The starting design was a 90-residue minibinder modelled against a bacterial Roadblock/LAMTOR2 domain-containing protein.

Target: MLLGPFRQARIEEILKSLIDHGSFTSAVVASKEGLPIAMIGQTDTTMIAAVAASMKDLAERAHQGLTEITTRDDQGHKIVSRYFLVDEDLLLLAVQLPANRPYRRLTSWAINQIKKVWSDSN

Starting binder: MTEEELERAKEIAEIILESLKLAKLFHPDAKKIEIEYTIPGPGGTEVAYPPVIGNLDFSDPEVLKKILEAGKEFFLVIKKVEEELEKEAQ

Structure prediction before any mutation:
Amino acid sequence: MLLGPFRQARIEEILKSLIDHGSFTSAVVASKEGLPIAMIGQTDTTMIAAVAASMKDLAERAHQGLTEITTRDDQGHKIVSRYFLVDEDLLLLAVQLPANRPYRRLTSWAINQIKKVWSDSN
Amino acid sequence: MTEEELERAKEIAEIILESLKLAKLFHPDAKKIEIEYTIPGPGGTEVAYPPVIGNLDFSDPEVLKKILEAGKEFFLVIKKVEEELEKEAQ
Repeated sequence: MLLGPFRQARIEEILKSLIDHGSFTSAVVASKEGLPIAMIGQTDTTMIAAVAASMKDLAERAHQGLTEITTRDDQGHKIVSRYFLVDEDLLLLAVQLPANRPYRRLTSWAINQIKKVWSDSN
Repeated sequence: MTEEELERAKEIAEIILESLKLAKLFHPDAKKIEIEYTIPGPGGTEVAYPPVIGNLDFSDPEVLKKILEAGKEFFLVIKKVEEELEKEAQ
């Protein structure tokens, strides 16, 4: 599904707010195929979207209702990928953050705002 | 565990193994990577934790053993959550 420039800009503002109010170093919203819709942060956000989509595809073989995959390195630095439906479209929000930092409240807020933008434009 | 359940747990372990290979792209310098899966549960969300995998050497029998144990744990979490959700739907 192709987004117009207005919807992309609104989603980018949501991600900027997420970065500004949380401990996130990167954030990306993407389609189920891993195609970025909006991204903020380091240059690796395109790779994060693609890998998060591929990991969802694998995880669906274990459990179809899976909503989140979190990966942590040796130092506890995380990438959190949250998957959500809006209408019949599966989207993902992936964020990168340091160890032991909360993410759920702010990413849930962002997901709800993204759903509104997505649903409003279609 | 029944033999059918064990086979399902082994399938999940294989999915975790392939997911760890992908997760290396997220954390290219990491020697250990943990993956946590979140599924919807009764009244909230339940999660399963695979074991910590050092240096990601998948030819090492101890690494493979940890991945198999993670697959069994994830299977049991999935089974419990699905049973509870079925009760809520009734």

The binder's first helix lay along a target helix, with Phe26 in a hydrophobic patch around target Val51, Met55 and Ile79. Its first strand paired with target Thr67 to Arg72, the intervening loop met target Asp73 and Asp74, and its second helix reached target His63.

All structures and outcomes here were predicted, and none was tested experimentally. Residues belong to the binder unless marked as the target's.

## Step 1

With glutamate 34 to histidine, glutamate 36 to aspartate and glutamate 82 to proline, computed binding went down. Strand pairing survived, but position 34 lost its salt bridge to target Arg72, while Asp36 kept one. Pro82 left target His63 and may have strained its own helix.

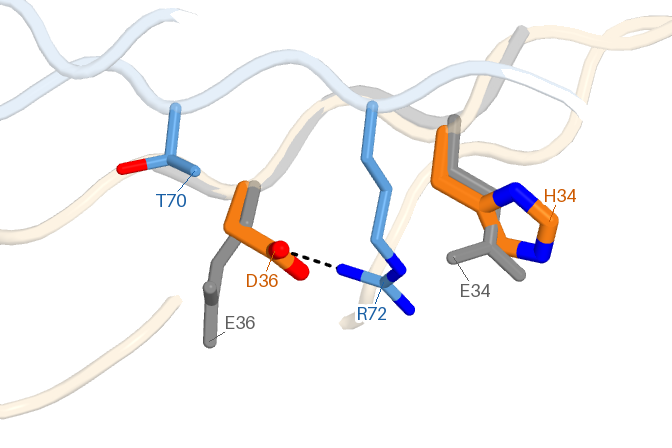
Glutamate 36 to aspartate and glutamate 34 to histidine (old side chains gray, new orange), beside target Thr70 and Arg72 (blue). Only one of the repeated predictions is pictured each time, with dashes for its possible hydrogen bonds; some don't hold up in repeat predictions, and the text doesn't count them.

## Step 2

Arginine 8 to glutamine, leucine 22 to valine, alanine 23 to isoleucine and glutamate 82 to histidine were strongly disfavored by the calculation. In the first helix, Gln8 lost arginine's hydrogen bonds to the target backbone, and positions 22 and 26 left target Met55. The bulkier Ile23 now touched that methionine, perhaps displacing them.

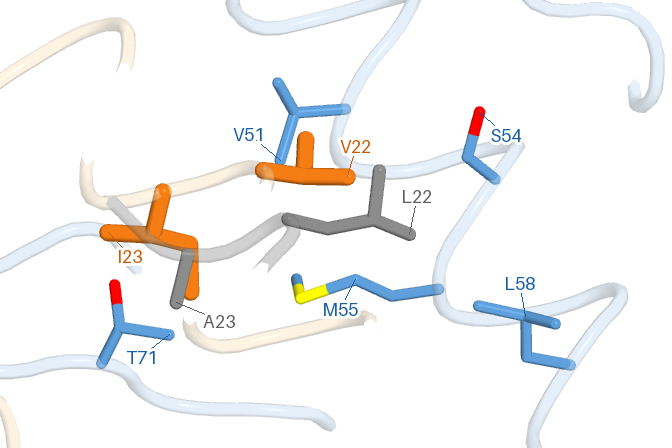
Leucine 22 to valine and alanine 23 to isoleucine, near target Val51, Met55 and Thr71.

## Step 3

Arginine 8 to methionine, alanine 30 to lysine, lysine 32 to asparagine and isoleucine 33 to tyrosine weakened the modelled interaction. In the loop, Lys30 gained a salt bridge to target Asp73, apparently too little to offset hydrogen bonds lost at positions 8, 27 and 32.

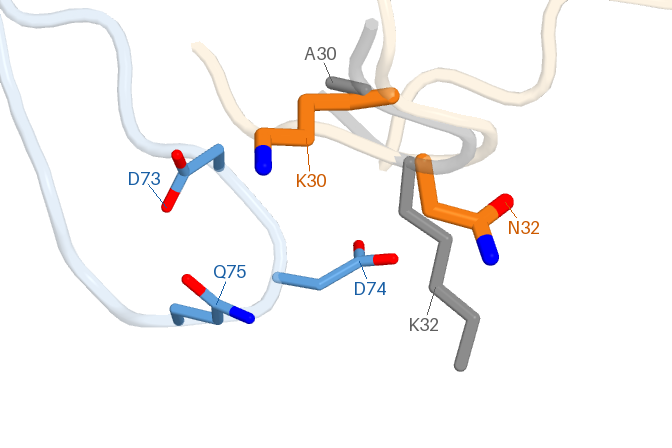
Alanine 30 to lysine and lysine 32 to asparagine, beside target Asp73 and Asp74.

## Step 4

After phenylalanine 26 to tyrosine, isoleucine 33 to valine and tyrosine 37 to aspartate, computed binding fell sharply. The binder could not be placed reliably, leaving no contacts to interpret. Burying a hydroxyl and a charge against hydrophobic surfaces was plausibly costly.

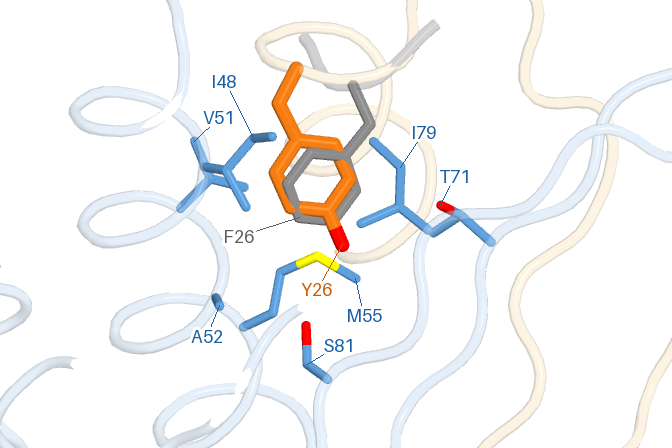
Phenylalanine 26 to tyrosine, with target Val51, Met55 and Ile79.

## Step 5

Lysine 31 to tyrosine, phenylalanine 74 to glycine, isoleucine 78 to proline and glutamate 82 to glutamine made the modelled interaction much weaker. The binder shifted, Tyr31 met target Arg72, and positions 78 and 82 left target His63. Glycine and proline probably destabilized the second helix.

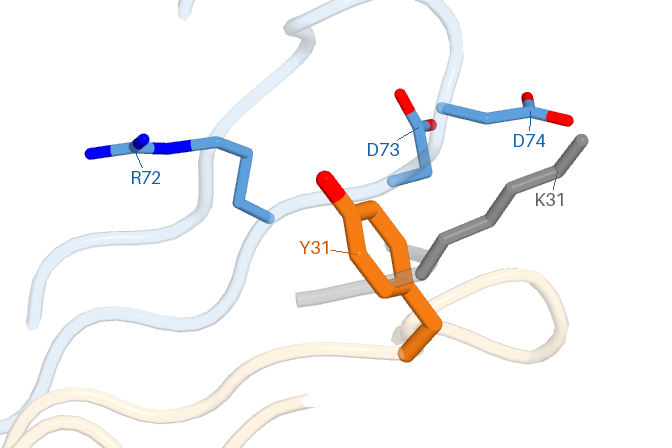
Lysine 31 to tyrosine near target Arg72 to Asp74, with the old binder overlaid on the new pose.

## Step 6

Serine 19 to asparagine, glutamate 36 to valine, tyrosine 37 to phenylalanine and threonine 38 to isoleucine were favored by the calculation, giving a new lead. From the first helix, Asn19 rested against target Met55 and Leu58, which serine had only grazed. The strand stayed paired, although position 36 gave up its salt bridge, and Ile35 reached target Ile69. No single substitution could be credited.

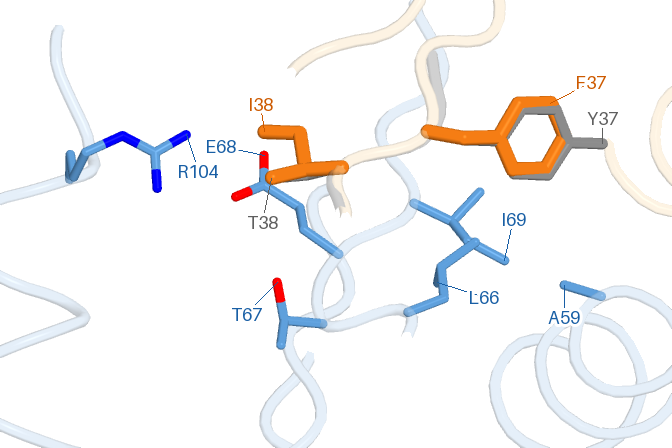
Threonine 38 to isoleucine and tyrosine 37 to phenylalanine, along target Leu66 to Ile69.

## Step 7

Phenylalanine 26 to valine, histidine 27 to tryptophan, lysine 31 to aspartate and isoleucine 35 to tyrosine sent computed binding far below the current lead's. Val26 covered only target Val51 and Ile79, probably underfilling the hydrophobic patch. Asp31 also put a negative charge beside target Asp74.

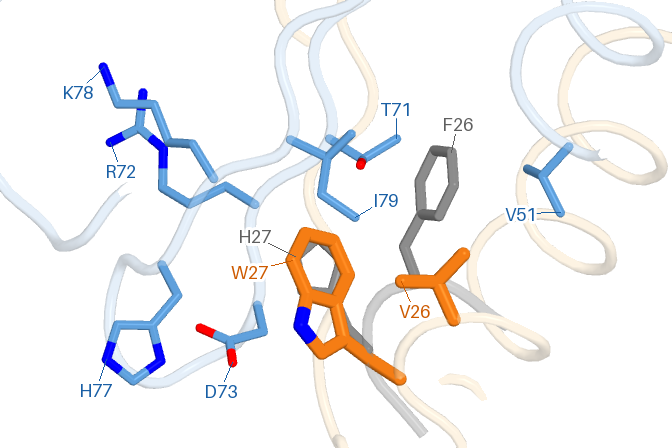
Histidine 27 to tryptophan and phenylalanine 26 to valine, with target Val51, Thr71 and Ile79.

## Step 8

With isoleucine 33 to leucine, proline 51 to alanine and lysine 66 to alanine, the modelled interaction got stronger, and this became the current lead. At the strand's start, Leu33 settled against target Asp73, and His27 regained a hydrogen bond to the backbone of target Thr71. Neither alanine held a target contact, so any contribution from them was presumably indirect.

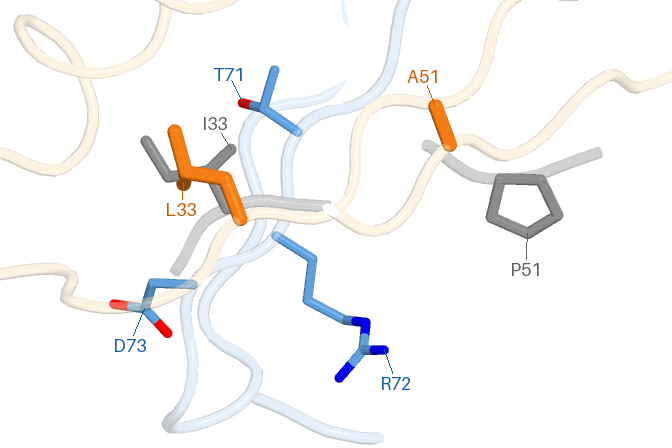
Isoleucine 33 to leucine and proline 51 to alanine, with target Thr71 to Asp73.

## Step 9

Asparagine 19 to isoleucine, lysine 32 to glutamate, isoleucine 38 to threonine and isoleucine 78 to leucine were heavily disfavored by the calculation. Ile19 added target Ala59 to its contacts, but Glu32 paired with target Arg72 and position 38 lost its backbone hydrogen bonds. Threonine had made those bonds originally, so the rearranged loop seemed a likelier cause.

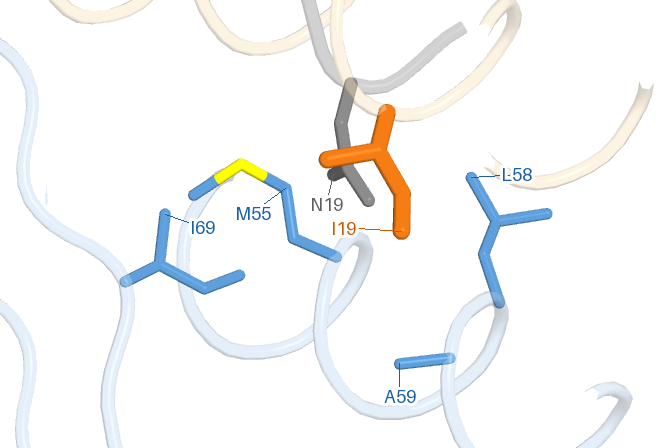
Asparagine 19 to isoleucine, near target Met55, Leu58 and Ala59.

## Step 10

Asparagine 19 to serine, valine 36 to glutamate, phenylalanine 37 to tyrosine and isoleucine 38 to threonine left computed binding about level, and the current lead stood. Strand pairing persisted, with Glu36 now near the like charge of target Glu68. This reversed step 6, and the contacts did not explain why those substitutions now mattered so little.

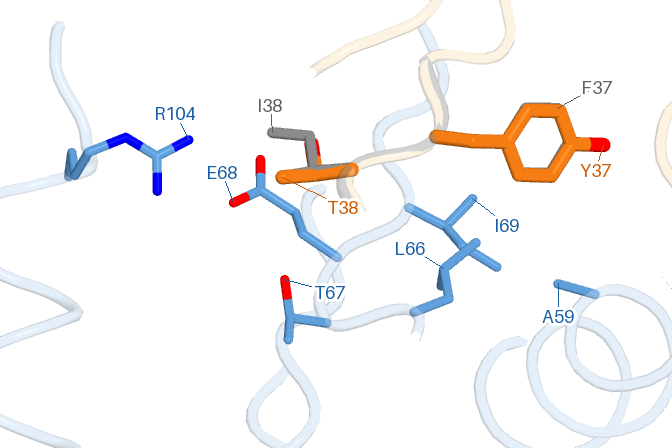
Isoleucine 38 to threonine and phenylalanine 37 to tyrosine, along target Leu66 to Ile69.

## Step 11

Asparagine 19 to histidine, leucine 25 to glutamine and phenylalanine 37 to leucine greatly weakened the modelled interaction. The binder moved: Gln25 left target Val51, Leu37 fell short of target Ala59, and Arg8 lost its hydrogen bonds. Histidine's ring may have fitted poorly between the helices.

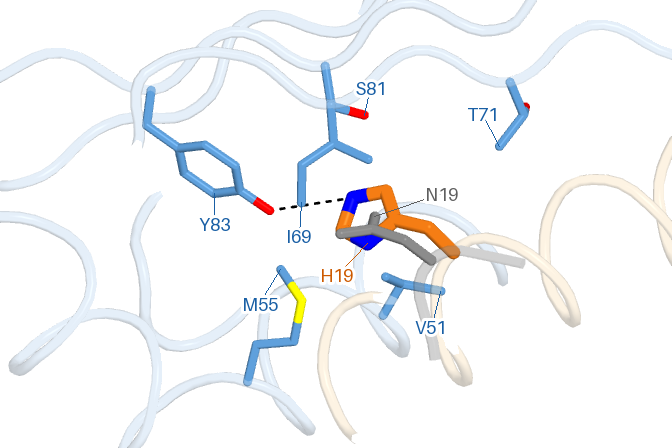
Asparagine 19 to histidine near target Val51, Met55 and Ile69, with the old binder overlaid on the new pose.

## Step 12

Histidine 27 to phenylalanine, valine 36 to isoleucine and isoleucine 38 to threonine made little difference to computed binding and were not kept. Phe27 lost histidine's hydrogen bonds to target Thr71 but reached target His77 and Ile79, suggesting that wider packing could compensate.

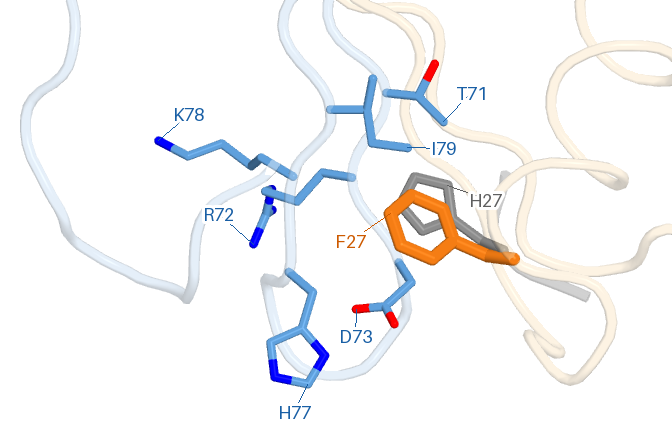
Histidine 27 to phenylalanine, beside target Thr71, His77 and Ile79.

## Step 13

Following leucine 33 to phenylalanine, glutamate 34 to glutamine, isoleucine 38 to tyrosine and isoleucine 78 to valine, computed binding dropped steeply. Tyr38 reached target Arg104 in a shifted pose. However, neutral Gln34 lost the salt bridge to target Arg72, and the shorter Val78 left target Ala62 and His63.

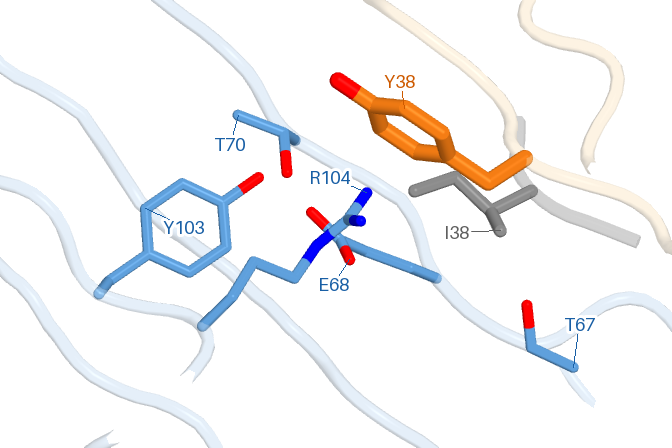
Isoleucine 38 to tyrosine, near target Glu68 and Arg104.

## Step 14

Arginine 8 to tryptophan, phenylalanine 26 to tryptophan and phenylalanine 37 to valine were strongly disfavored by the calculation. Trp26, perhaps too large, left most of the hydrophobic patch as the binder moved. Position 8 lost its hydrogen bonds, and Val37 missed target Ala59.

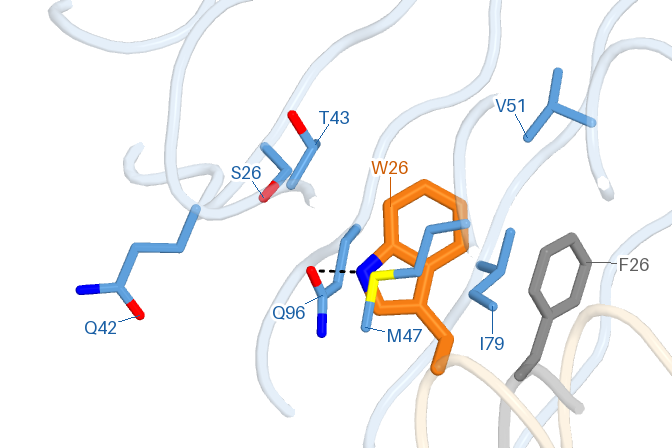
Phenylalanine 26 to tryptophan, with target Met47, Ile79 and Gln96.

## Step 15

With isoleucine 15 to tyrosine, lysine 32 to histidine and leucine 33 to tryptophan, the modelled interaction became much weaker. Tyr15, in the first helix, lost target Leu58, and Trp33 only brushed target Asp73. Large rings may have fitted these sites less well than aliphatic chains.

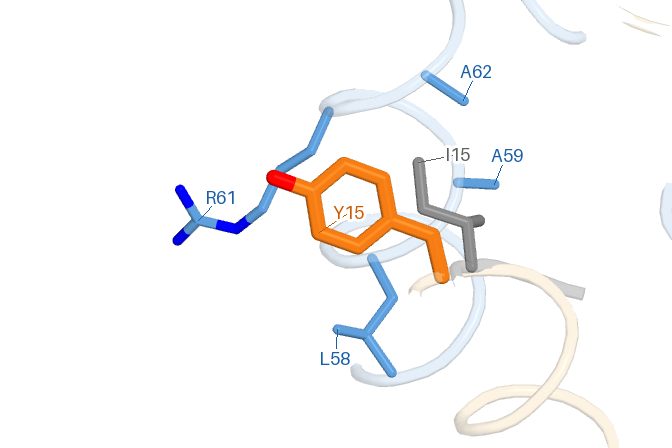
Isoleucine 15 to tyrosine, beside target Leu58, Arg61 and Ala62.

## Step 16

Alanine 30 to proline, glutamate 34 to asparagine, isoleucine 39 to leucine and phenylalanine 74 to leucine lowered computed binding. Leu39 preserved isoleucine's contacts, but Pro30 loosened from target Asp73. Asn34 kept the backbone pairing with target Arg72 without the salt bridge, again suggesting that this charge mattered.

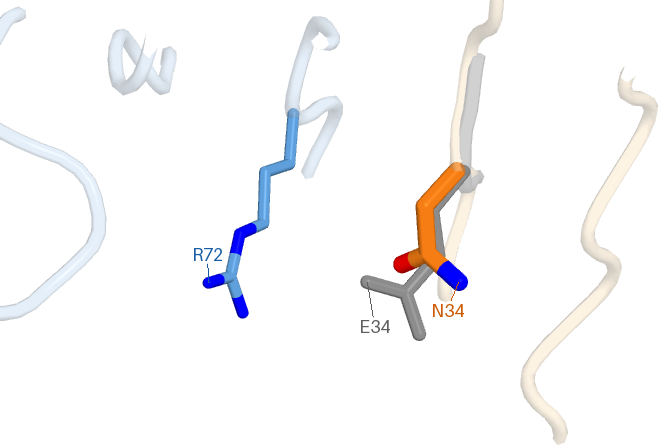
Glutamate 34 to asparagine, with target Arg72.

## Step 17

After asparagine 19 to glutamate, phenylalanine 37 to tyrosine and serine 59 to glycine, the modelled interaction was essentially unchanged, so the current lead remained. Glu19 kept asparagine's packing and hydrogen-bonded to the backbone of target Ala59, which Tyr37 no longer touched. Gly59, in a loop, made no lasting target contact.

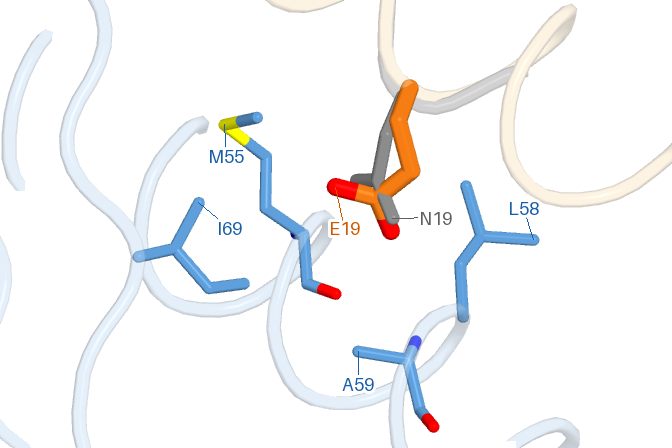
Asparagine 19 to glutamate, near target Met55, Leu58 and Ala59.

## Step 18

Histidine 27 to proline, isoleucine 38 to leucine and isoleucine 39 to phenylalanine brought computed binding far down. Both strand positions kept their partners, but the binder shifted. Pro27 touched only target His77, supplying neither histidine's hydrogen bonds nor an aromatic ring's broad packing.

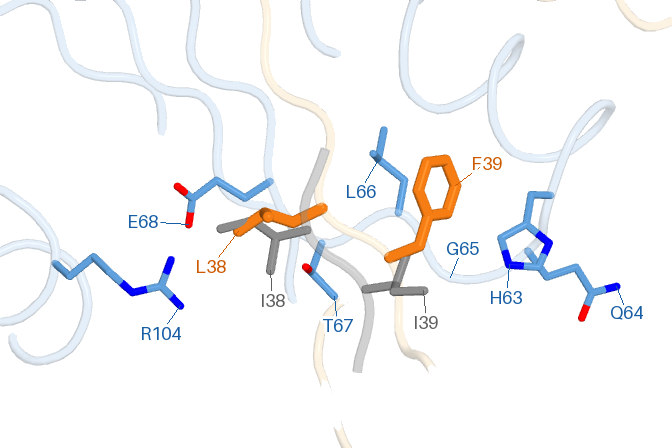
Isoleucine 38 to leucine and isoleucine 39 to phenylalanine, along target His63 to Glu68.

## The final design

The best design came from step 8, with predicted binding far stronger than at the start. It carried Asn19, Val36, Phe37 and Ile38 from step 6, plus Leu33, Ala51 and Ala66.

Final binder: MTEEELERAKEIAEIILENLKLAKLFHPDAKKLEIVFIIPGPGGTEVAYPAVIGNLDFSDPEVLKAILEAGKEFFLVIKKVEEELEKEAQ

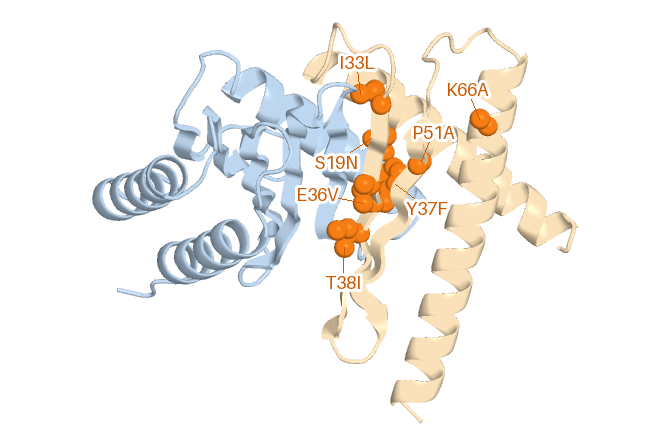
The final complex, with the target pale blue, the binder pale orange and substituted side chains as orange spheres.

## What this target wants

Because substitutions came in groups, these preferences are inferences. Along the first helix, the predictions favored Phe26 in the patch around target Met55, aliphatic side chains at 15, 22 and 25, and Arg8 bonding to the backbone of target Arg61 and Ala62. In the loop, position 27 accepted histidine or phenylalanine.

On the strand, they favored intact backbone pairing, Glu34 opposite target Arg72, leucine at 33, and phenylalanine or tyrosine at 37 against target Leu66 and Ile69. Positions 36 and 38 bonded through their backbones and tolerated several side chains. Ile78 covered target His63 from the second helix.

The predictions disfavored designs that resized Phe26, removed Arg8, neutralized Glu34, lost the ring at 37, put large rings at 15 or 33, or introduced proline into the contact loop or second helix.